Shaping a nanobody against a DUF7294 domain

The surface this nanobody covered had three parts: a loop near the target's N-terminus, a set of strands, and a helical flank. The target was a DUF7294 domain-containing protein. All structures and binding outcomes here were computed, and none was measured in an assay.

The target sequence was: MGATQRTMTDALSHIFVNFSKRKVTLVDDEGYEKDVHWQFNSIGAEGFSETISQIQEIVDNDLITYCFAVK

The starting nanobody was: QVQLVESGGGLVQPGGSLRLSCAASGFTFYLLYMGWYRQAPGKQRELVARFNMFGKIIYADSVKGRFTISGDNAKNTVYLQMNSLKPEDTAVYYCNARVIPENGLGGPQDYWGQGTQVTVSS

Computed backbone of the complex, before any changes:
């Protein structure tokens, strides 16, 4: 399966962070979504935490929504 | 694997202009931010200009109004237009990208180009 590549300068409109699934969903300005998942192990937990920390540092809080539900 | 290649540096007189290019090649990635840093001899590397994944651009105070960052998505290339150059702009300029790995195997990854020399002198 080929990966879909975003262009370097295309902008996102929103980010969803799902703690239950260790998932980040990136939403572009046309509404398309891409998911990134981290494994349920120590490496995945660390990578997820580091990624969220970086997003929080560089992105305005009103552009991030945190989710805890499986659905 | 992401590779970044800078070009466009050179020798220019004060008041002159240069345009730096950073061509990105390689694999699928999700950008946190991308931009330009510079390092003069004996100094620490400093941010010049960068944009984030929402398109917000920040510039160092010393270059505002003179430098413009832009991109060409069709060419996977980011540019730095440098106008009204001053001797204090002399440095090696580096392209940088910080990305979220698509495979979720770790945290954000930094990629750097090899650098391009910009020299502004009479």
């Amino acid at each position: 399966m080929g990966a879909t590549q975003r262009t370097m300068t295309d902008a996102l409109s929103h980010i969803f962070v799902n703690f239950s699934k260790r998932k980040v969903t990136l939403v572009d300005d046309e509404g398309y979504e891409k998911d990134v998942h981290w494994q349920f192990n120590s490496i995945g937990a660390e990578g997820f935490s580091e990624t969220i920390s970086q997003i929080q540092e560089i992105v305005d809080n009103d552009l991030i929504t945190y989710c805890f539900a499986v659905k | 694997q992401v590779q970044l290649v800078e070009s466009g540096g050179g020798l220019v007189q004060p008041g002159g202009s240069l345009r730096l290019s950073c061509a990105a090649s390689g694999f699928t990635f999700y950008l946190l931010y991308m931009g330009w840093y510079r390092q003069a001899p004996g100094k620490q590397r400093e941010l010049v200009a960068r944009f984030n994944m929402f398109g917000k651009i920040i510039y160092a105070d010393s270059v505002k109004g003179r430098f413009t960052i832009s991109g060409d998505n069709a060419k996977n290339t980011v540019y730095l237009q440098m106008n009204s150059l001053k001797p204090e702009d002399t440095a090696v300029y580096y392209c940088n990208a910080r990305v979220i790995p698509e495979n979720g195997l770790g945290g954000p990854q930094d990629y750097w180009g090899q650098g391009t020399q910009v020299t502004v002198s009479s």

Numbering runs sequentially along each chain, without an antibody scheme. At the outset, binder CDR2 lay against target L12 to I15, CDR1 reached target M8, L26 and I58, and CDR3 spanned target W38 and the helix around T51. Each step was built on and compared with the best design so far, the reference. Replacements always refer to the binder.

Step 1 was Y33E/G107N/P108S, and in summary it was a predicted setback. P108 had rested on target E50, T51 and Q54, but serine kept only E50, and the pose moved. E33 still met target I58, though a charge probably suited that hydrophobic neighbor poorly.

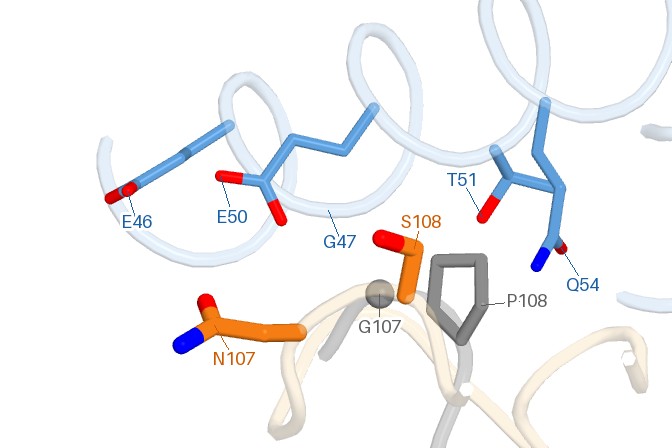
P108S and G107N near target E50, T51 and Q54, with old side chains gray, new ones orange and target residues blue. Dashes in these pictures mark polar contacts in a single prediction; only those that persist from model to model count as bonds in the text.

What step 2, G104K/G106P/P108I, did to predicted binding was reduce it sharply. No reliable pose emerged. The backbone of G106 had hydrogen-bonded to target W38, and proline, with its restricted backbone and no amide hydrogen, may have been incompatible with that arrangement.

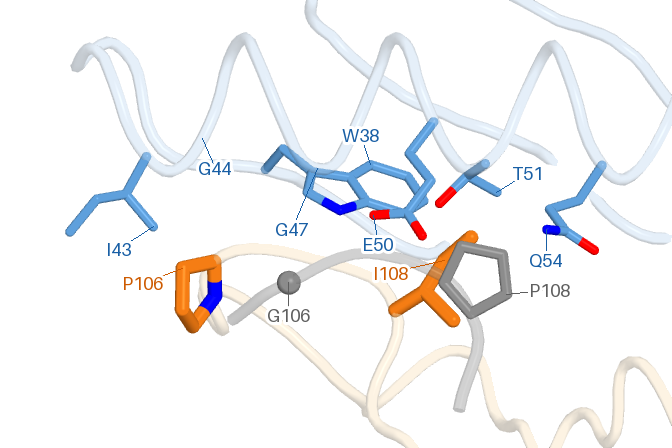
P108I and G106P with target W38, E50, T51 and Q54.

For step 3, Y30H/Y33I/I100L, the computed call was worse. On the target's strands, H30 kept L26 and K34 but lost V36. L100 gave up target V36 and W38, picking up L26. Even swapping isomers can change which surface a side chain reaches.

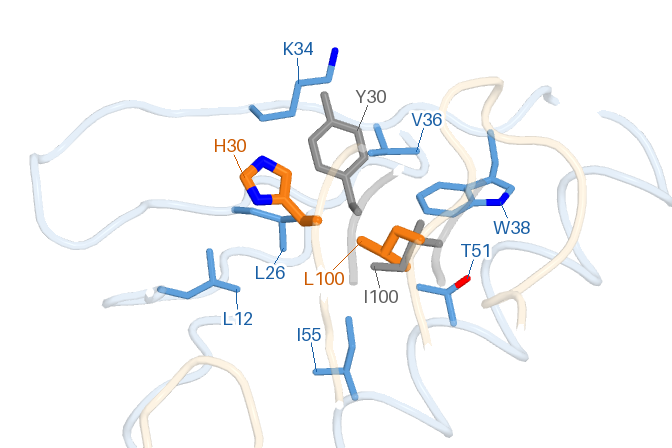
Y30H and I100L with target L26, K34, V36 and W38.

Grafting Y30W/L32N/G107F onto the reference in step 4 greatly loosened its predicted grip. The binder could not be placed with confidence, so the cause stayed uncertain. Two residues had grown, and L32, which had leaned on target I58, had become polar.

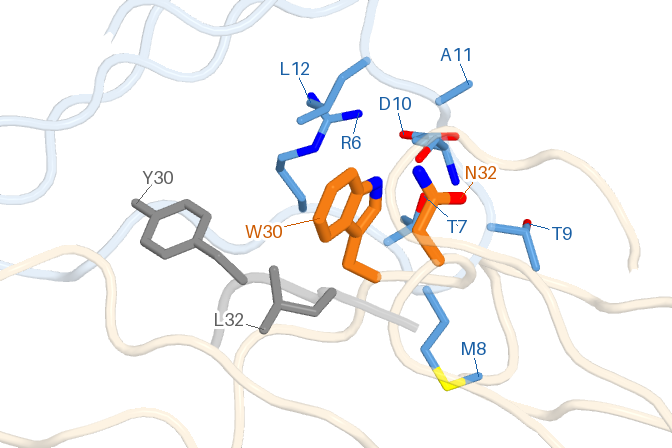
Y30W and L32N, with the variant laid onto the earlier design's pose, beside target R6 to L12.

Step 5, Y30Q/L32H/M53F, amounted to a large predicted setback. Again there was no dependable pose. M53 had fitted against target L12, I15 and V59, where a rigid ring might have been awkward, but two CDR1 contact residues changed with it.

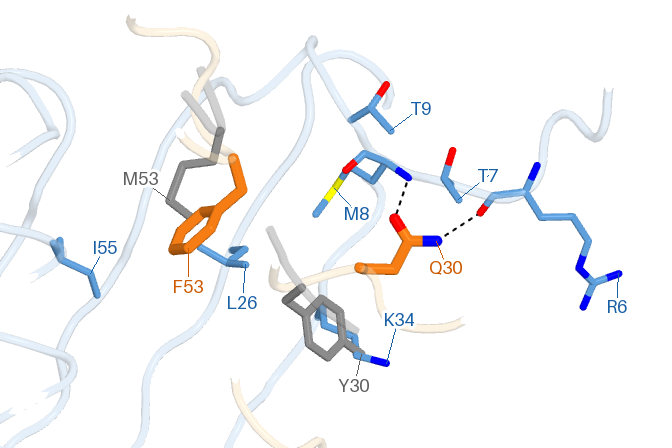
M53F and Y30Q with target M8, L26, K34 and I55.

The effect of R50M/F51V/R98T in step 6 was to reduce predicted binding. V51 retained target M8 but not T9. R98 had hydrogen-bonded to target Q54, which the short threonine hardly reached. A new salt bridge from binder K56 to target D60 evidently did not compensate.

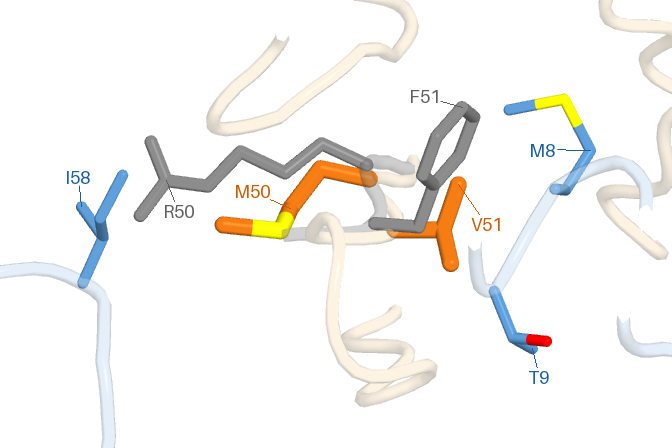
F51V and R50M with target M8, T9 and I58.

Step 7 tried R50L/R98K/G104E, and the prediction came out worse. K98 preserved the hydrogen bond to target Q54 but lost arginine's packing there. Positions 50 and 104 had only marginal contacts, so the interface explained this result incompletely.

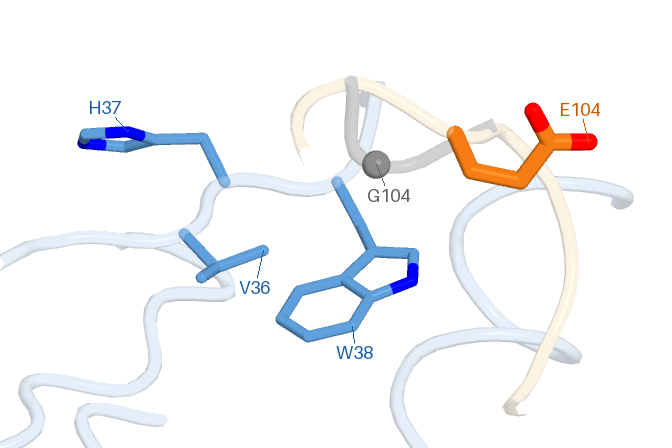
G104E beside target V36, H37 and W38.

Adding T28W/L31Y/M53P in step 8 improved the predicted grip. Where L31 had simply rested on target M8, tyrosine hydrogen-bonded to its backbone. P53 shed the contacts with target I15 and V59 but made backbone hydrogen bonds with A11 as well as L12. In the shifted pose, binder G55 also paired with target T9, while W28 found no lasting partner. Better backbone pairing was a plausible explanation, and this variant became the reference.

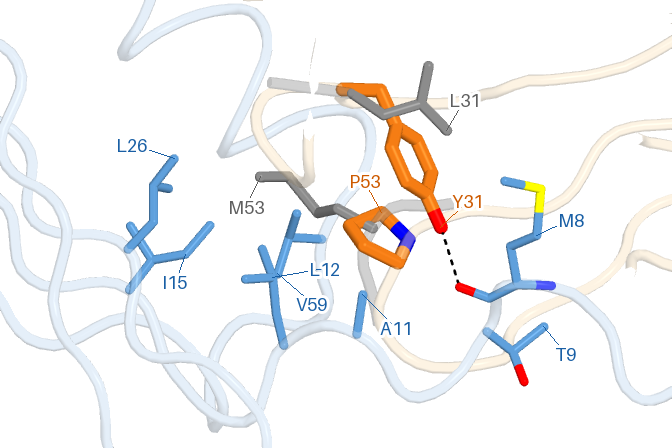
M53P and L31Y with target M8, T9, A11 and L12.

The summary for step 9, Y31L/P53M/N103D, was a neutral change in predicted binding. The bonds to target M8 and A11 disappeared, while methionine packed against target L12, I15 and I55, perhaps an even trade. With two of the previous replacements undone at little cost, neither looked indispensable. The reference stayed.

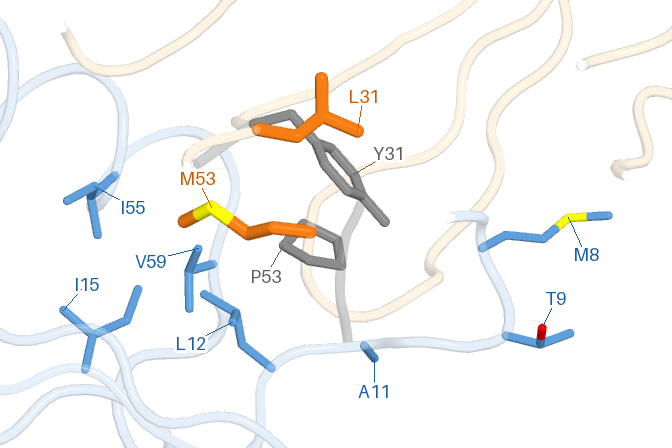
P53M and Y31L with target M8, L12, I15 and I55.

What Y31R/G55S/G106A did in step 10 was cut predicted binding severely. R31 formed a salt bridge with target D10, and A106 kept the bond to target W38. But the pose moved, and backbone bonds to target M8, T9, A11 and I58 were lost. One attractive charge pair apparently could not replace them.

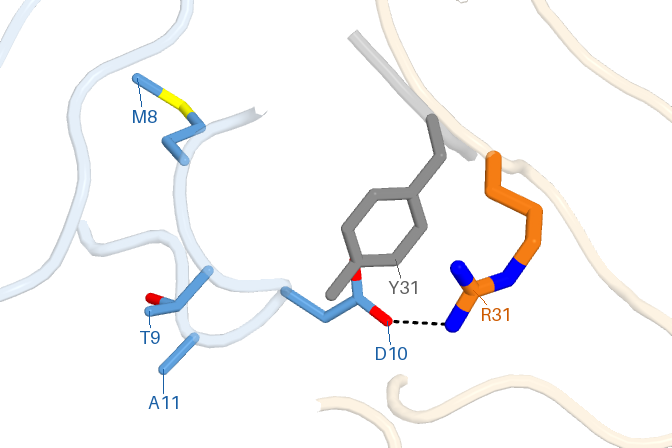
Y31R with target M8, T9 and D10.

On step 11, Y30G/F51L/F54I, the computed verdict was far worse. F54 had nestled among target L12 to I15, V59 and L63, whereas isoleucine only grazed the edge of that patch. L51 left target M8 and T9, and G30 had no side chain to offer target L26 and K34. Losing three rings together probably unseated the binder.

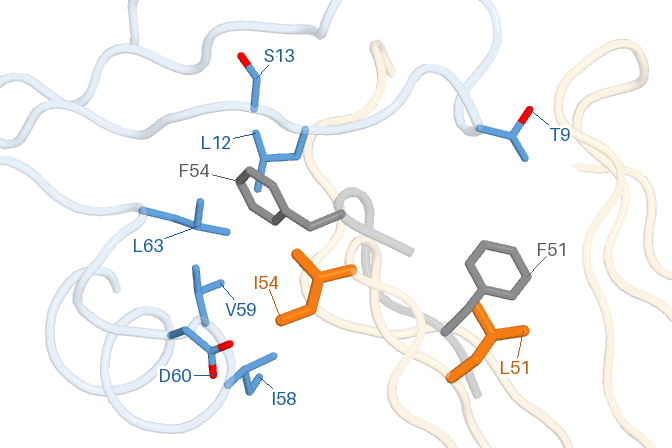
F54I and F51L with target T9, L12, V59 and L63.

Introducing L32S/P53L/E102M in step 12 weakened the predicted hold drastically. No trustworthy pose remained. L32 had covered target Q54 and I58, and all three polar replacements there had now coincided with an unresolved pose, although none was tested alone.

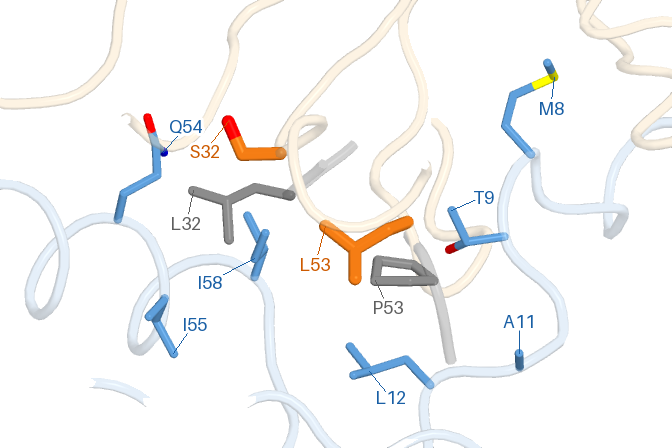
P53L and L32S with target L12, Q54 and I58.

Step 13, F51W/I100L/P108S, was in sum a major predicted setback. W51 kept target T9 but lost M8, L100 lost target W38 and T51, and S108 scarcely reached the helix. As in steps 1 and 3, these CDR3 replacements covered less of the target.

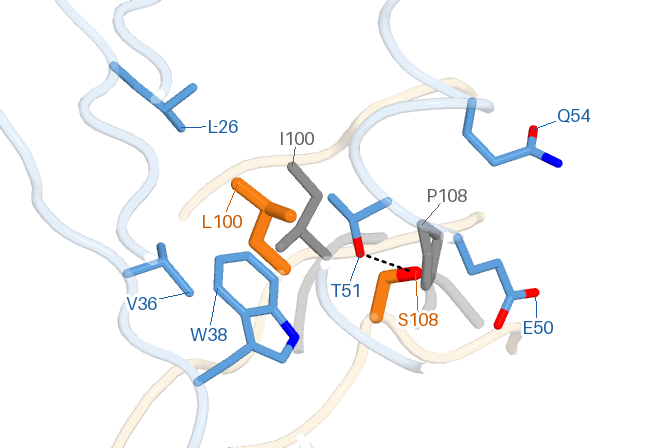
I100L and P108S with target V36, W38, E50 and T51.

With G55R/G106Q/P108Q in step 14, predicted binding fell steeply. R55 lay against target A11, but glycine's backbone bond to T9 was gone. Q106 lost the bond to target W38, and Q108 left the helix. Long side chains may have been hard to accommodate where glycines had let the backbone approach closely.

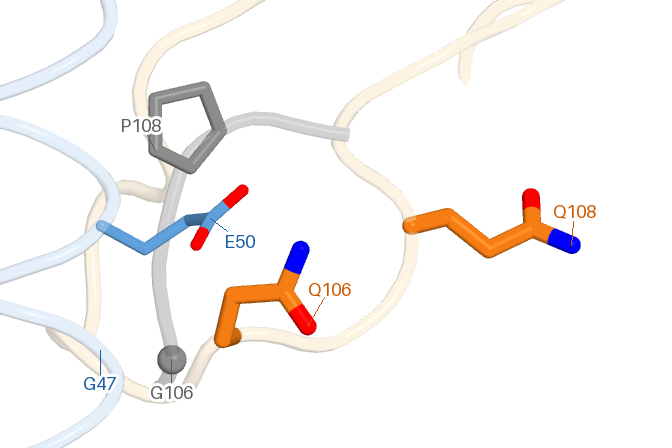
P108Q and G106Q near target G47 and E50, with the old binder laid onto the new pose.

For step 15, F29M/P53G/F54Y, the predicted call was worse. F29 had settled against target L12, L26, D28 and K34, and methionine held none of them. G53 lost its backbone bonds, while Y54 lost target S13 to I15, possibly because its hydroxyl fitted poorly there.

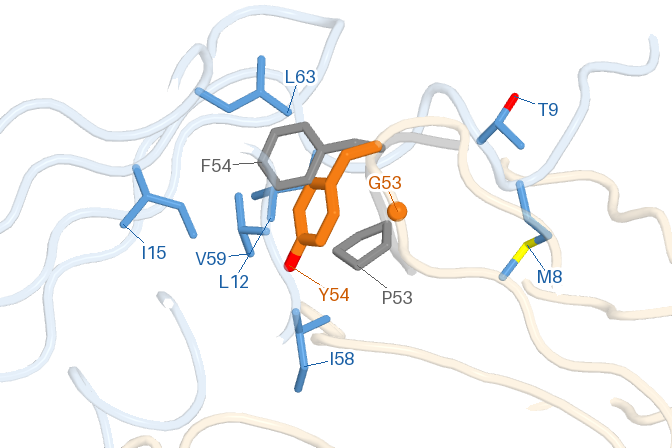
F54Y and P53G with target L12, I15, V59 and L63.

Grafting on M34V/R98G/N103E in step 16 loosened the predicted grip substantially. V34 still touched target M8, and position 103 remained peripheral. Glycine at 98 removed the hydrogen bond to target Q54, the likeliest culprit, though the whole pose also changed.

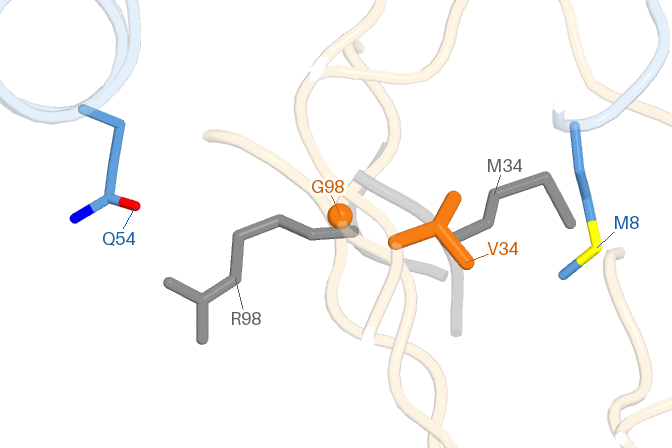
M34V and R98G with target M8 and Q54.

Step 17 brought P53M/N103D/L105S, in summary a predicted improvement. M53 kept the backbone bond to target L12, added packing on I15, and hydrogen-bonded to R6. Binder F29 and Y31 also engaged target R6 as the pose adjusted. D103 and S105 only brushed the target. Since step 9 also contained P53M/N103D, the difference pointed to keeping Y31, gaining S105, or both. This became the reference.

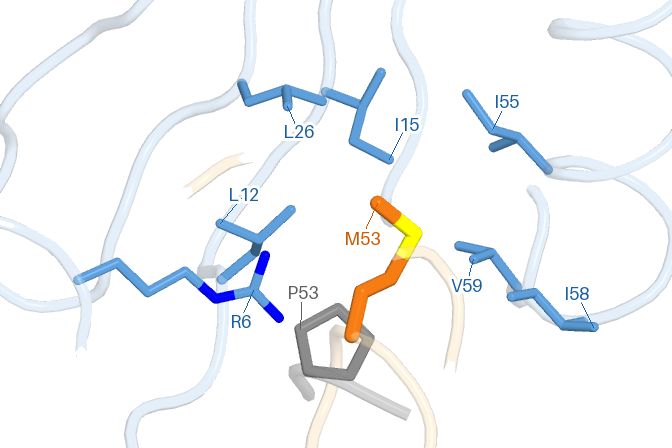
P53M with target R6, L12 and I15.

What M34V/M53P/Q109K did in step 18 was improve predicted binding, and it was carried forward. V34 let go of target M8, P53 kept L12 but lost R6 and I15, and K109 made no stable contact. The visible gains lay elsewhere: binder W28 packed on target R6, F29 on target E33, and K56 formed a salt bridge with target D60. Methionine and proline at 53 had each appeared in a gain, suggesting that context mattered.

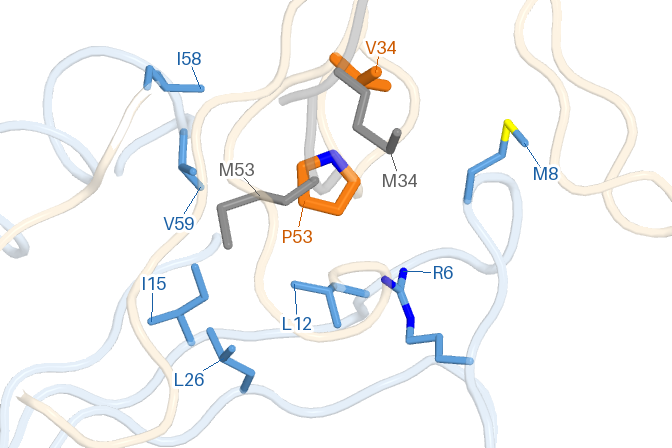
M53P and M34V with target R6, M8, L12 and I15.

Step 19 was Y30I/Y31V/P101I, and the computed call was far worse. I30 kept target L26 but lost K34 and V36. V31 touched target M8 but had no hydroxyl to bond with its backbone. Neighboring binder residues W28 and F29 also lost contacts with target R6, suggesting that the aromatic stretch worked as a unit.

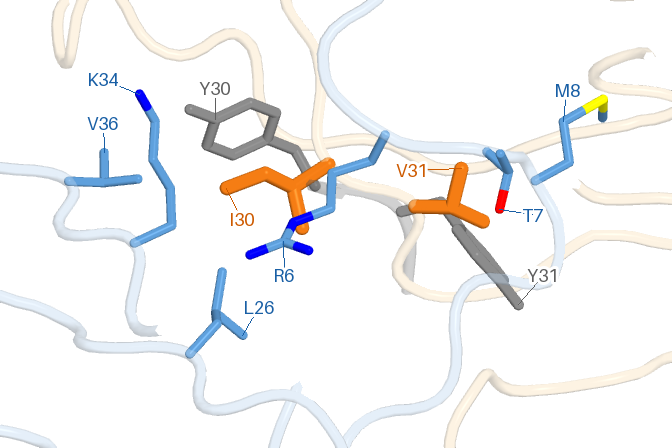
Y30I and Y31V with target M8, L26, K34 and V36.

The best design overall was therefore the one from step 18, carrying T28W/L31Y/M34V/M53P/N103D/L105S/Q109K. Its modelled interface was confident, and its predicted binding was far better than the start's.

Its sequence was: QVQLVESGGGLVQPGGSLRLSCAASGFWFYYLYVGWYRQAPGKQRELVARFNPFGKIIYADSVKGRFTISGDNAKNTVYLQMNSLKPEDTAVYYCNARVIPEDGSGGPKDYWGQGTQVTVSS

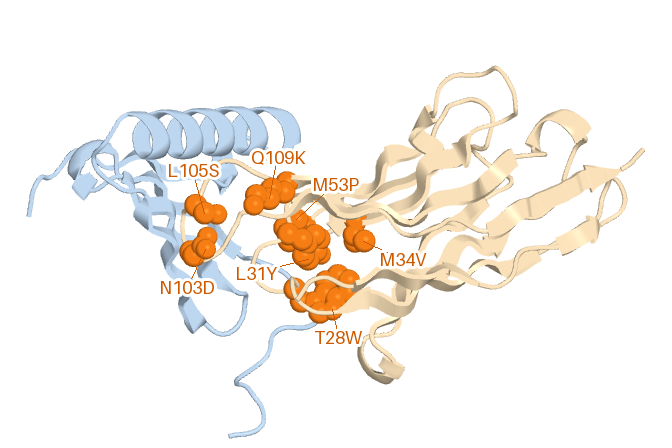
The whole final complex, with the target pale blue, the binder pale orange and side chains that differ from the start as orange spheres.

What did this target want? Replacements always came in groups, so each preference is an inference. In CDR1, the predictions favored aromatics: W28 along target R6 to M8, F29 and Y30 over the strands around target L26 and K34, and Y31 bonding to the backbone of target M8. They also favored hydrophobic L32 and Y33 against target I58.

In CDR2, they favored F51 on target M8, proline or methionine at 53 with a backbone bond to target L12, and phenylalanine at 54 in the patch bounded by target I15, V59 and L63. In CDR3, they favored the long, hydrogen-bonding R98 at target Q54, branched I100 against target V36, W38 and T51, and the compact ring of P108 on the helix.

The predictions argued against polar residues at 32, shortening R98, replacing P108, adding side chains at glycines 55 and 106, and trading the aromatic rings for smaller groups.